Mutating a minibinder against a Chryseobacterium lipocalin-like protein

Target, a lipocalin-like domain-containing protein (possibly one domain of it): MKKTAILTALSLTATLLTTSCSGNNDDENTTTNQQPATTQYFHPPTWIQGTWGVTNGTTSNKLYKFTADDFILLVTGVSEQSMTGTIKSSPNGGSVDETSNNGTQYNFTVKYNITTTTQSFEFRKVSATQIQWKSNGTWFDLVKM

Starting minibinder, 94 residues: MSLADKIFKEIIKAEKKYGLDNKKFDEELKKIYKKYLKDLSPEELLKQAKELAKKVDEYYKNSDNKLQKELLKNIIINALLMFAIKKEAKLAKQ

Here is the predicted structure of the unmutated complex.
């Protein structure tokens, strides 16, 4: 159901009214240095590192790239989008919640603080050259490219 | 005809002509985005992403090709979301 998260973007407009200032808090104070330049948002496990896409025999469509420290969207019609770079360039930053990171699953949610928009991603390992990506309740095969 | 209708019609025309995994489709999407999206606010971009996702779902509602549907939705939604975030970042600097 994670592409339904795009439909959740619908509700994000309403959420925008509430999270924009929640504020908790926490002012922590610590303040400081908040988005430190060294913050690493993504910790992709070795098995998912590489470029993944779909193929239909003679042609291919690249979708996702993982490095040791980043998740990169390969979006048709747009330049490559480093998600670390996108979060760092977003006003007030953002966060990544890696909800599963183990030898067979890598699942995470990206939130951008300025928009309250949330994107969720779910991946699971099939083999060294094949993973699956969940979209709208269905798992689709991605091959290593 | 709504803005989403105009954008969707051009996207589908390009997809039928070139296919999703074609460099010319990529180039056509860039032209479509430049034509329709450059003056939209971040909120309008997010609204268009939502409306276009619904149009993809309706267009493919009777299709057996779930992969094509989800690929096209993914392509459109991620592009417009990235445009919205980048435009918010630019506006925040002003």
């Amino acid at each position: 159901m994670k592409k339904t998260a795009i439909l959740t973007a619908l509700s994000l407009t309403a959420t925008l009214l509430t999270t924009s200032c929640s504020g908790n808090n926490d002012d922590e104070n610590t303040t400081t240095n908040q988005q430190p330049a060294t913050t690493q948002y993504f910790h992709p496990p070795t098995w998912i590192q590489g470029t993944w896409g779909v193929t239909n025999g003679t042609t291919s469509n690249k979708l996702y790239k993982f490095t040791a420290d980043d998740f990169i969207l390969l979006v048709t019609g747009v330049s490559e989008q480093s998600m670390t770079g996108t979060i760092k360039s977003s006003p007030n930053g953002g966060s990544v919640d890696e909800t599963s990171n183990n030898g067979t699953q890598y699942n995470f949610t990206v939130k951008y603080n300025i928009t309250t928009t949330t994107q969720s991603f779910e991946f699971r390992k099939v083999s060294a050259t094949q993973i699956q990506w969940k979209s709208n309740g269905t798992w689709f095969d991605l091959v290593k490219m | 005809m709504s803005l989403a209708d105009k954008i969707f019609k051009e996207i589908i025309k390009a997809e039928k002509k070139y296919g999703l995994d074609n460099k010319k489709f990529d180039e056509e999407l860039k032209k479509i985005y430049k034509k329709y999206l450059k003056d939209l606010s971040p909120e309008e971009l997010l609204k268009q992403a939502k409306e276009l996702a619904k149009k993809v779902d309706e267009y493919y509602k009777n299709s057996d090709n779930k992969l094509q549907k989800e690929l096209l939705k993914n392509i459109i939604i991620n592009a417009l979301l990235m445009f919205a975030i980048k435009k918010e970042a630019k506006l925040a600097k002003q």

In the starting model, the binder's helix 4 lay along the target from F140 and W133, past Y64 and Y112, to P91. Helix 2 sat against the target's T76/G77 loop, and the preceding binder loop met target residues T59 to N61. Nothing here was measured: structures and binding outcomes alike were computed. Each step put two mutations into the current lead, the best binder design so far, so neither could be judged alone.

1. L29->E and L67->F. L29 in helix 2 had touched target T76 and G77, and L67 in helix 4 target V54 and F140. The variant looked like a far worse binder than the current lead in the prediction. It had no reliable placement; a partly buried charge or an oversized ring could have been responsible.

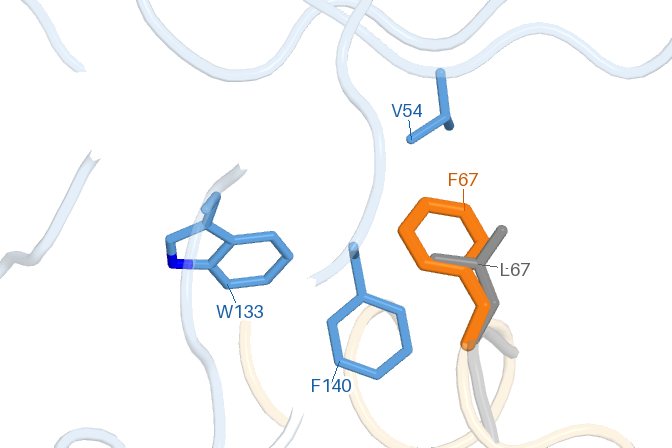
L67->F overlaid on the earlier pose near target V54, W133 and F140, with the old side chain gray, the new one orange and target residues blue. In every panel, a dashed line is a polar contact in that particular model; the text counts only contacts that most of the models share.

2. K30->M and A79->Y. K30 in helix 2 had rested against target G77, while A79 in helix 4 had grazed target V75 and V78. Predicted binding trailed the current lead's by a wide margin. Y79 met target V75, but M30 found no stable partner, and the binder moved, losing backbone hydrogen bonds at target N61 and G77. The tyrosine may have wedged the surfaces apart.

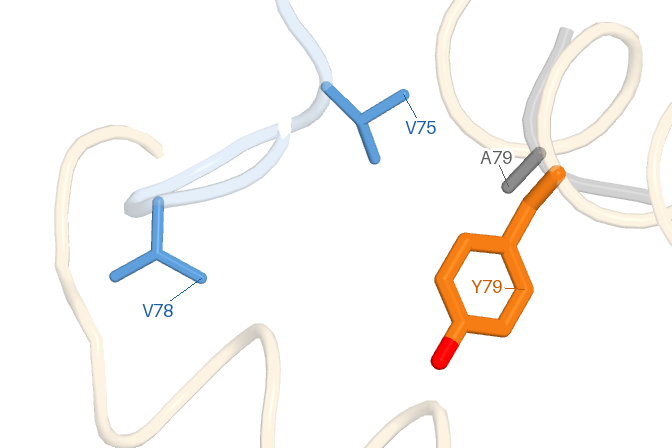
A79->Y beside target V75 and V78.

3. D21->Q and I85->H. Loop residue D21 had lain along target T59 to N61, hydrogen-bonding to T59; I85 in helix 4 had leaned on target Y112. The expected strength of binding shrank. In a shifted pose, Q21 kept only target N61, and H85 traded target Y112 for T86 and a hydrogen bond to S89. That polar contact may have been poor compensation for hydrophobic packing.

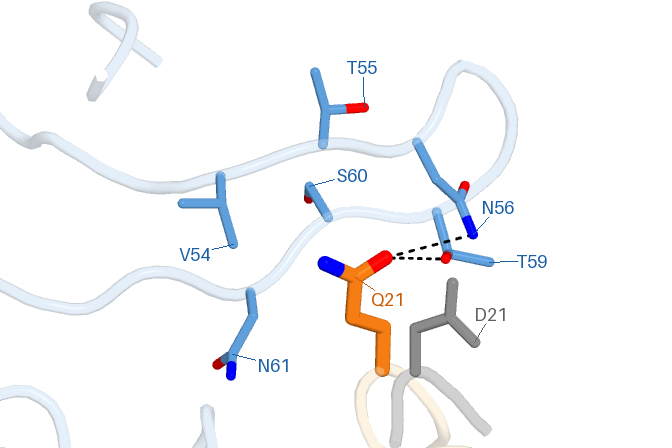
D21->Q near target T59, S60 and N61, with the old binder overlaid on the new pose.

4. E70->D and E88->D, both in helix 4. E70 had hydrogen-bonded to target S135 and N136 and touched F140; E88 had met target I114 and T115. Set against the current lead, the variant was a much weaker predicted binder. Its position on the target was uncertain. Aspartate keeps the charge, but its shorter reach and lower helix propensity probably mattered.

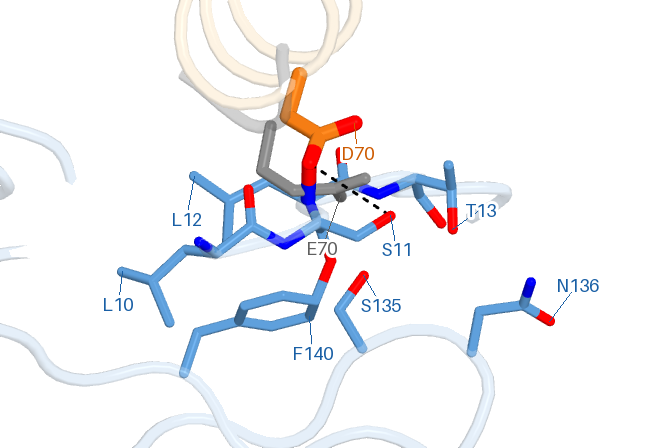
E70->D near target S135, N136 and F140.

5. L81->M and M82->W, mid-helix 4. L81 had contacted target T117 and Q119, and M82 target Q81. Here the mutations kept predicted binding about steady. The pose adjusted, with M81 against target Y112 and Q119, and W82 against target V78 and Q81. This stretch seemed to accommodate other large hydrophobic residues.

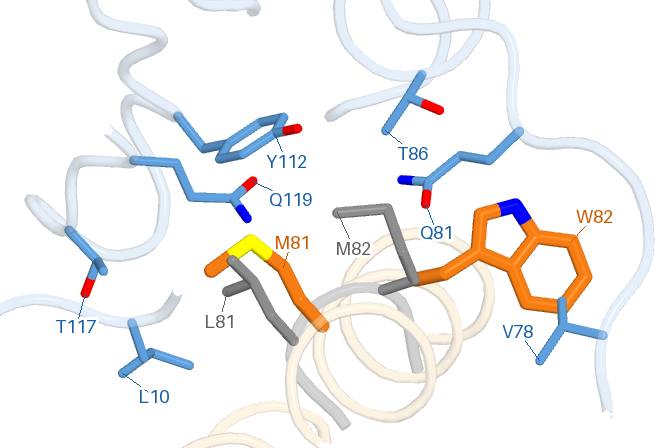
L81->M and M82->W among target V78, Q81, Y112, T117 and Q119.

6. K54->E and A89->I. K54 in helix 3 had no stable target partner; A89, late in helix 4, had touched target P91. The binding outlook was likely positive, and this variant became the current lead. E54 stayed clear of the target, while I89 reached target S90 and I114. The binder resettled, with A92 meeting target I114, though N78 lost its hydrogen bond to target Q119. Isoleucine plausibly filled space that alanine had left, but the charge reversal could also have contributed.

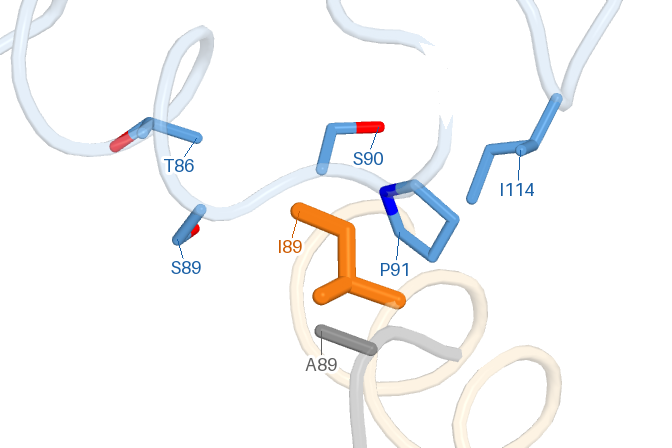
A89->I beside target S90, P91 and I114.

7. D26->N and I85->V. D26 in helix 2 had touched target T76 and hydrogen-bonded to the G77 backbone; I85 had contacted target Y112 and Q119. The variant looked like a much worse binder than the current lead in the model. N26 bonded to the target backbone from T76 to V78, but the pose moved, V85 retained only target Y112, and D21 left target T59 and S60. The extra hydrogen bonds apparently could not offset the altered fit.

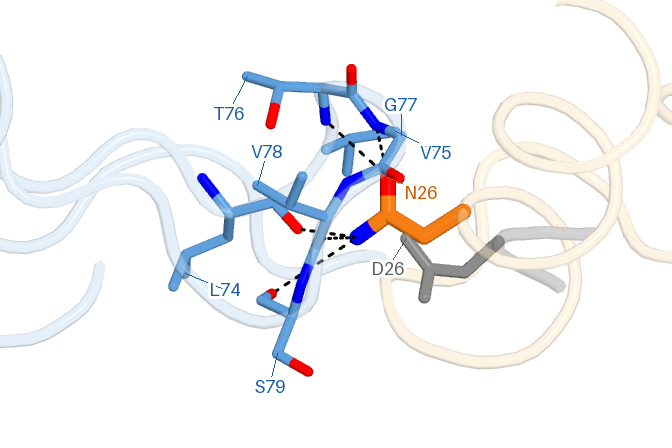
D26->N along target V75 to V78, with the old binder overlaid on the new pose.

8. D21->R and E43->M. D21 had touched target T59 and S60, bonding to the S60 backbone; E43 in helix 3 had no lasting target contact. Computed binding fell far behind the current lead's. M43 made no stable contact either, while R21 reached target N61 and the L74 backbone. Binder F25, D26 and Y33 lost contacts with the target's T76/G77 loop, suggesting that the long arginine had displaced helix 2.

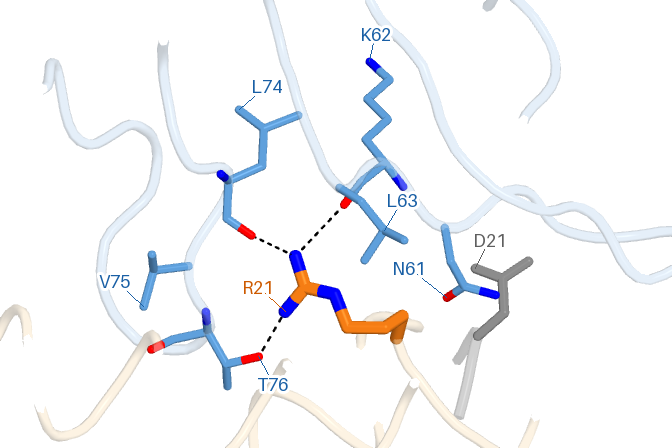
D21->R near target N61 and L74, with the old binder overlaid on the new pose.

9. D21->H and K50->S. D21 had sat at target T59 and S60, and K50 in helix 3 had by now no consistent partner. The predicted strength of binding persisted. H21 spread across target V54 to N56 and T59 to N61, hydrogen-bonding to T59 and N61, and S50 touched target L7. The compact ring seemed to fit, but the added contacts brought no clear gain, and the lead was unchanged.

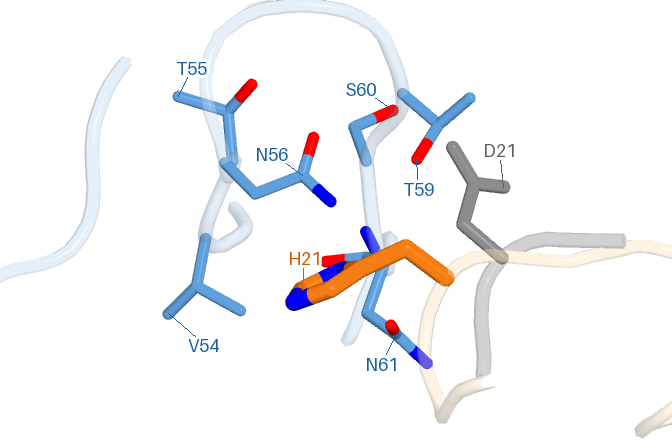
D21->H among target V54 to N56 and T59 to N61.

10. E70->Y and N78->D, both in helix 4. E70 had bonded to target S135 and touched F140; N78 had lain against target V75. Compared with the current lead, this was a weaker binder by prediction. The pose shifted, and Y70 kept target F140 but lost the S135 bond. D78 bonded to target Y64 while binder N74 stopped doing so, perhaps burying a charge for little return.

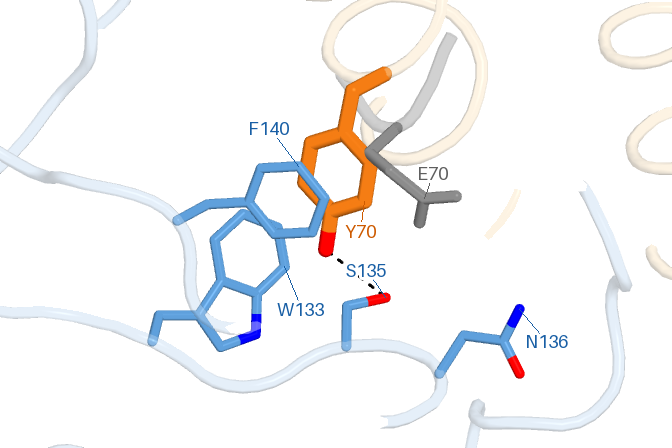
E70->Y near target W133, S135, N136 and F140.

11. K73->L and K86->Q, both in helix 4. K73 had only brushed target N136, and K86 had hydrogen-bonded to target Q81. Here the pair left modelled binding roughly level. L73 had no stable partner, and Q86 just skimmed target Q81 and T86, so the lysine's hydrogen bond appeared dispensable.

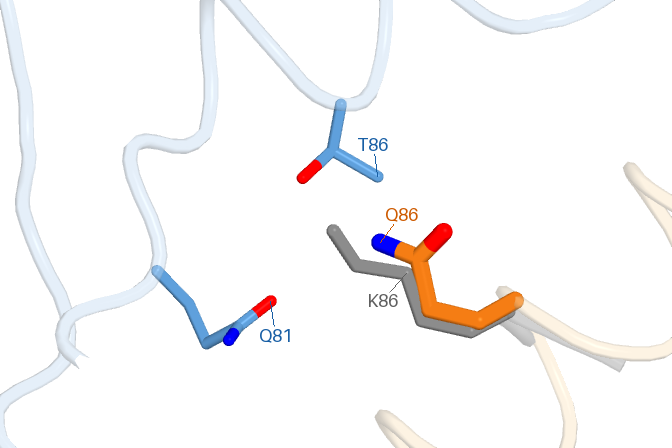
K86->Q beside target Q81 and T86.

12. F25->H and K86->P. F25 in helix 2 had rested on target T76, and K86 had bonded to target Q81. The predicted binding outlook was strongly negative. No trustworthy complex emerged. Since glutamine had been tolerated at 86, proline's disruption of helix 4 was a likelier cause than the missing bond, though the more polar H25 may have shared the blame.

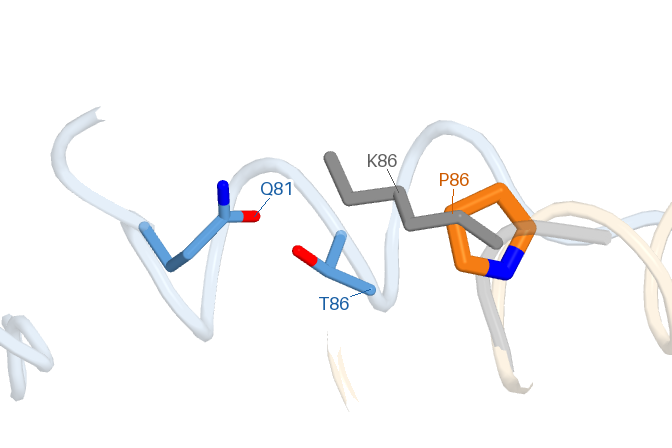
K86->P overlaid on the earlier pose near target Q81 and T86.

13. I85->M and K93->Y. I85 had met target Y112 and Q119; K93, at the end of helix 4, had touched target P91 and bonded to the S89 backbone. The variant looked like a far poorer predicted binder than the current lead. In a displaced pose, M85 kept only target Y112, Y93 grazed target S89 and P91, and binder M82 lost target L73 and M83. Isoleucine's particular shape may have helped seat the helix.

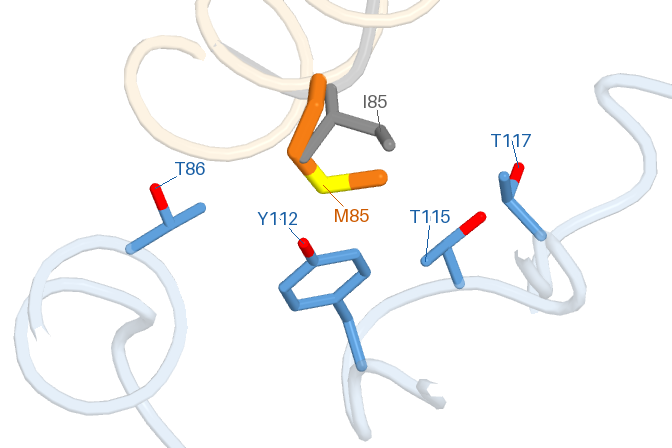
I85->M near target Y112 and T117, with the old binder overlaid on the new pose.

14. I75->L and K93->I, both in helix 4. I75 had touched target T76, and K93 target S89 and P91. Modelled binding trailed that of the current lead. L75 kept target T76 and I93 kept target P91, but the S89 hydrogen bond was gone. That loss, or leucine's different branching, might have accounted for the drop.

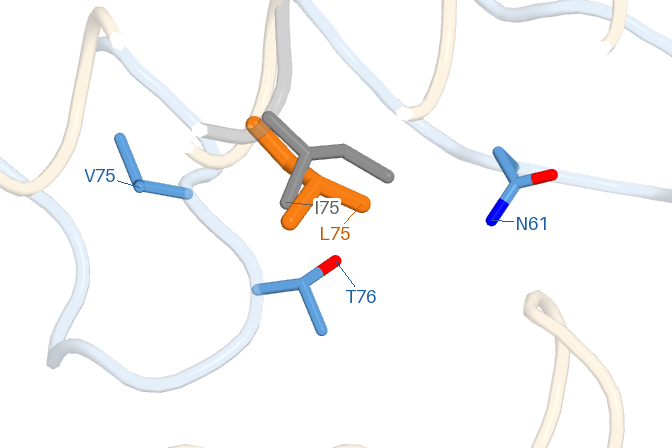
I75->L near target N61, V75 and T76.

15. F25->W and A92->L. F25 had contacted target T76, and A92, near the tip of helix 4, target P91 and I114. The computed strength of binding declined. W25 had no lasting contact, L92 kept only target P91, and the binder shifted, with N22 engaging target N61 as D21 left T59 and S60. Either larger side chain may have been too bulky.

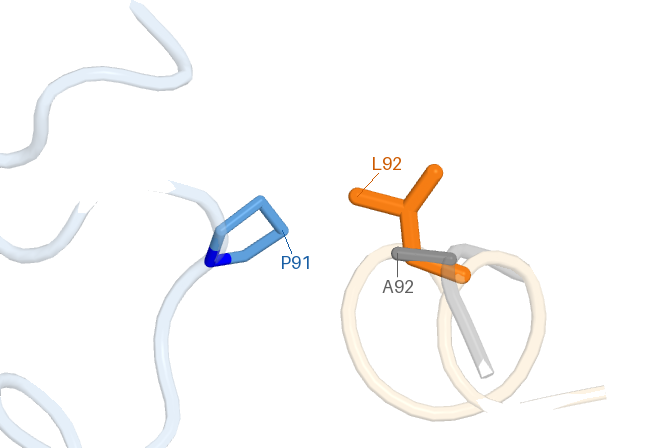
A92->L beside target P91, with the old binder overlaid on the new pose.

16. D21->E and E70->V. D21 had engaged target T59 and S60, and E70 target S135 and F140. Set against the current lead, the variant was predicted to bind more weakly. After a change of pose, E21 touched only target T59, and V70 lay against target W133 and F140. Both positions had lost hydrogen bonds, which valine's packing apparently did not replace.

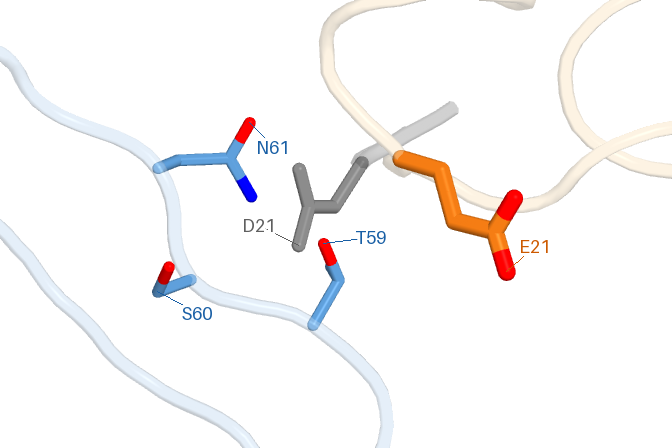
D21->E near target T59, S60 and N61.

17. Y33->F and K93->Y. Y33 in helix 2 had rested against target G77; K93 had bonded to the target's S89 backbone and touched P91. Here the mutations lowered expected binding. Both new residues kept those interactions, and only binder L71's contact with target N61 disappeared, so the contacts offered little explanation.

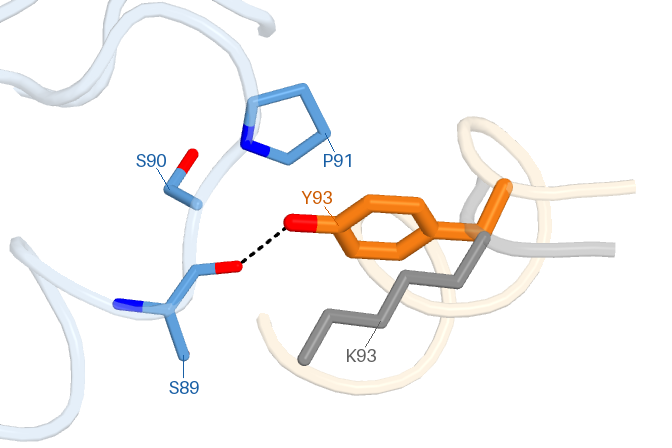
K93->Y beside target S89, S90 and P91.

18. N78->F and A92->I, both in helix 4. N78 had touched target V75, and A92 target P91 and I114. The computed binding outlook was sharply negative. The binder could not be placed with confidence, possibly because the phenyl ring crowded the middle of the interface or isoleucine crowded its end.

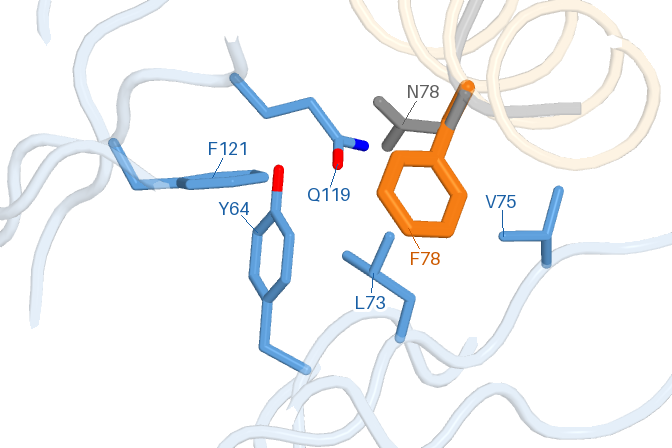
N78->F overlaid on the earlier pose near target Y64, L73, V75 and Q119.

19. L20->K and K50->R. The backbone of loop residue L20 had hydrogen-bonded to target N61, while K50 had lacked a stable partner. The variant looked like a better binder than the current lead in the prediction, and replaced it. K20 lay against target T59, and R50 grazed target I6 and L16. Binder N22 bonded to the target's S60 backbone as D21 let go, and E88 gained contact with target T115. Lysine may have suited this polar edge better than leucine, though arginine's share was unresolved.

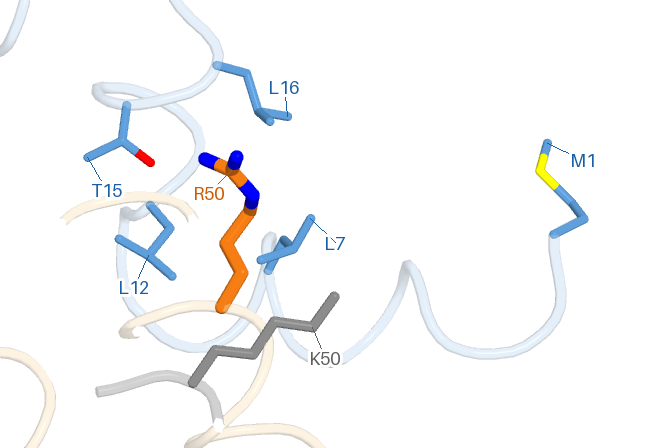
K50->R near target L7, L12, T15 and L16.

The best design overall came from step 19. It carried L20->K, K50->R, K54->E and A89->I, had a confidently modelled interface, and was predicted to bind far better than the start.

Final sequence: MSLADKIFKEIIKAEKKYGKDNKKFDEELKKIYKKYLKDLSPEELLKQARELAEKVDEYYKNSDNKLQKELLKNIIINALLMFAIKKEIKLAKQ

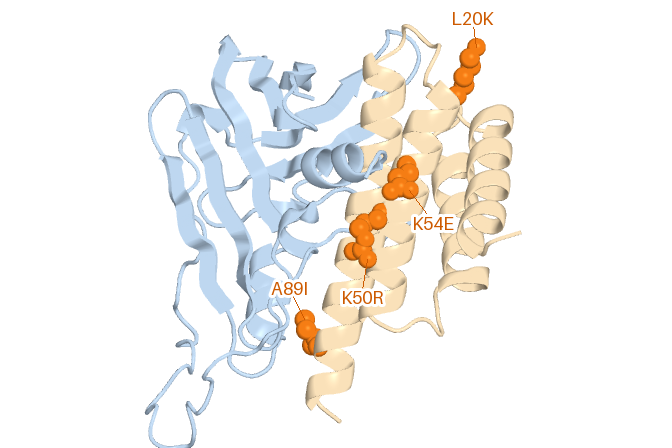
The final complex, with the target pale blue, the binder pale orange and side chains that differ from the start as orange spheres.

With the caveat that every mutation came paired, the predictions favored a helix 4 with hydrophobic residues along the target: L67 at target F140, L71 at L63, large side chains at 81 and 82, I85 at Y112, and I89 at S90 and I114. They favored keeping E70 for its reach to target S135, N74 for target Y64, a modest neutral residue at 78, a small A92, and K93 by target S89. In helix 2, they favored retaining F25, D26, L29, K30 and Y33 against target T76 and G77. The binder's loop at 20 and 21 allowed some polar alternatives, and positions 73 and 86 tolerated change.

The predictions disfavored variants with added bulk at binder positions 25, 67, 78, 79 or 92, a charge at 29, arginine at 21, shortened glutamates at 70 and 88, replacements for I85, or proline within helix 4. Extra hydrogen bonds were no guarantee of better predicted binding.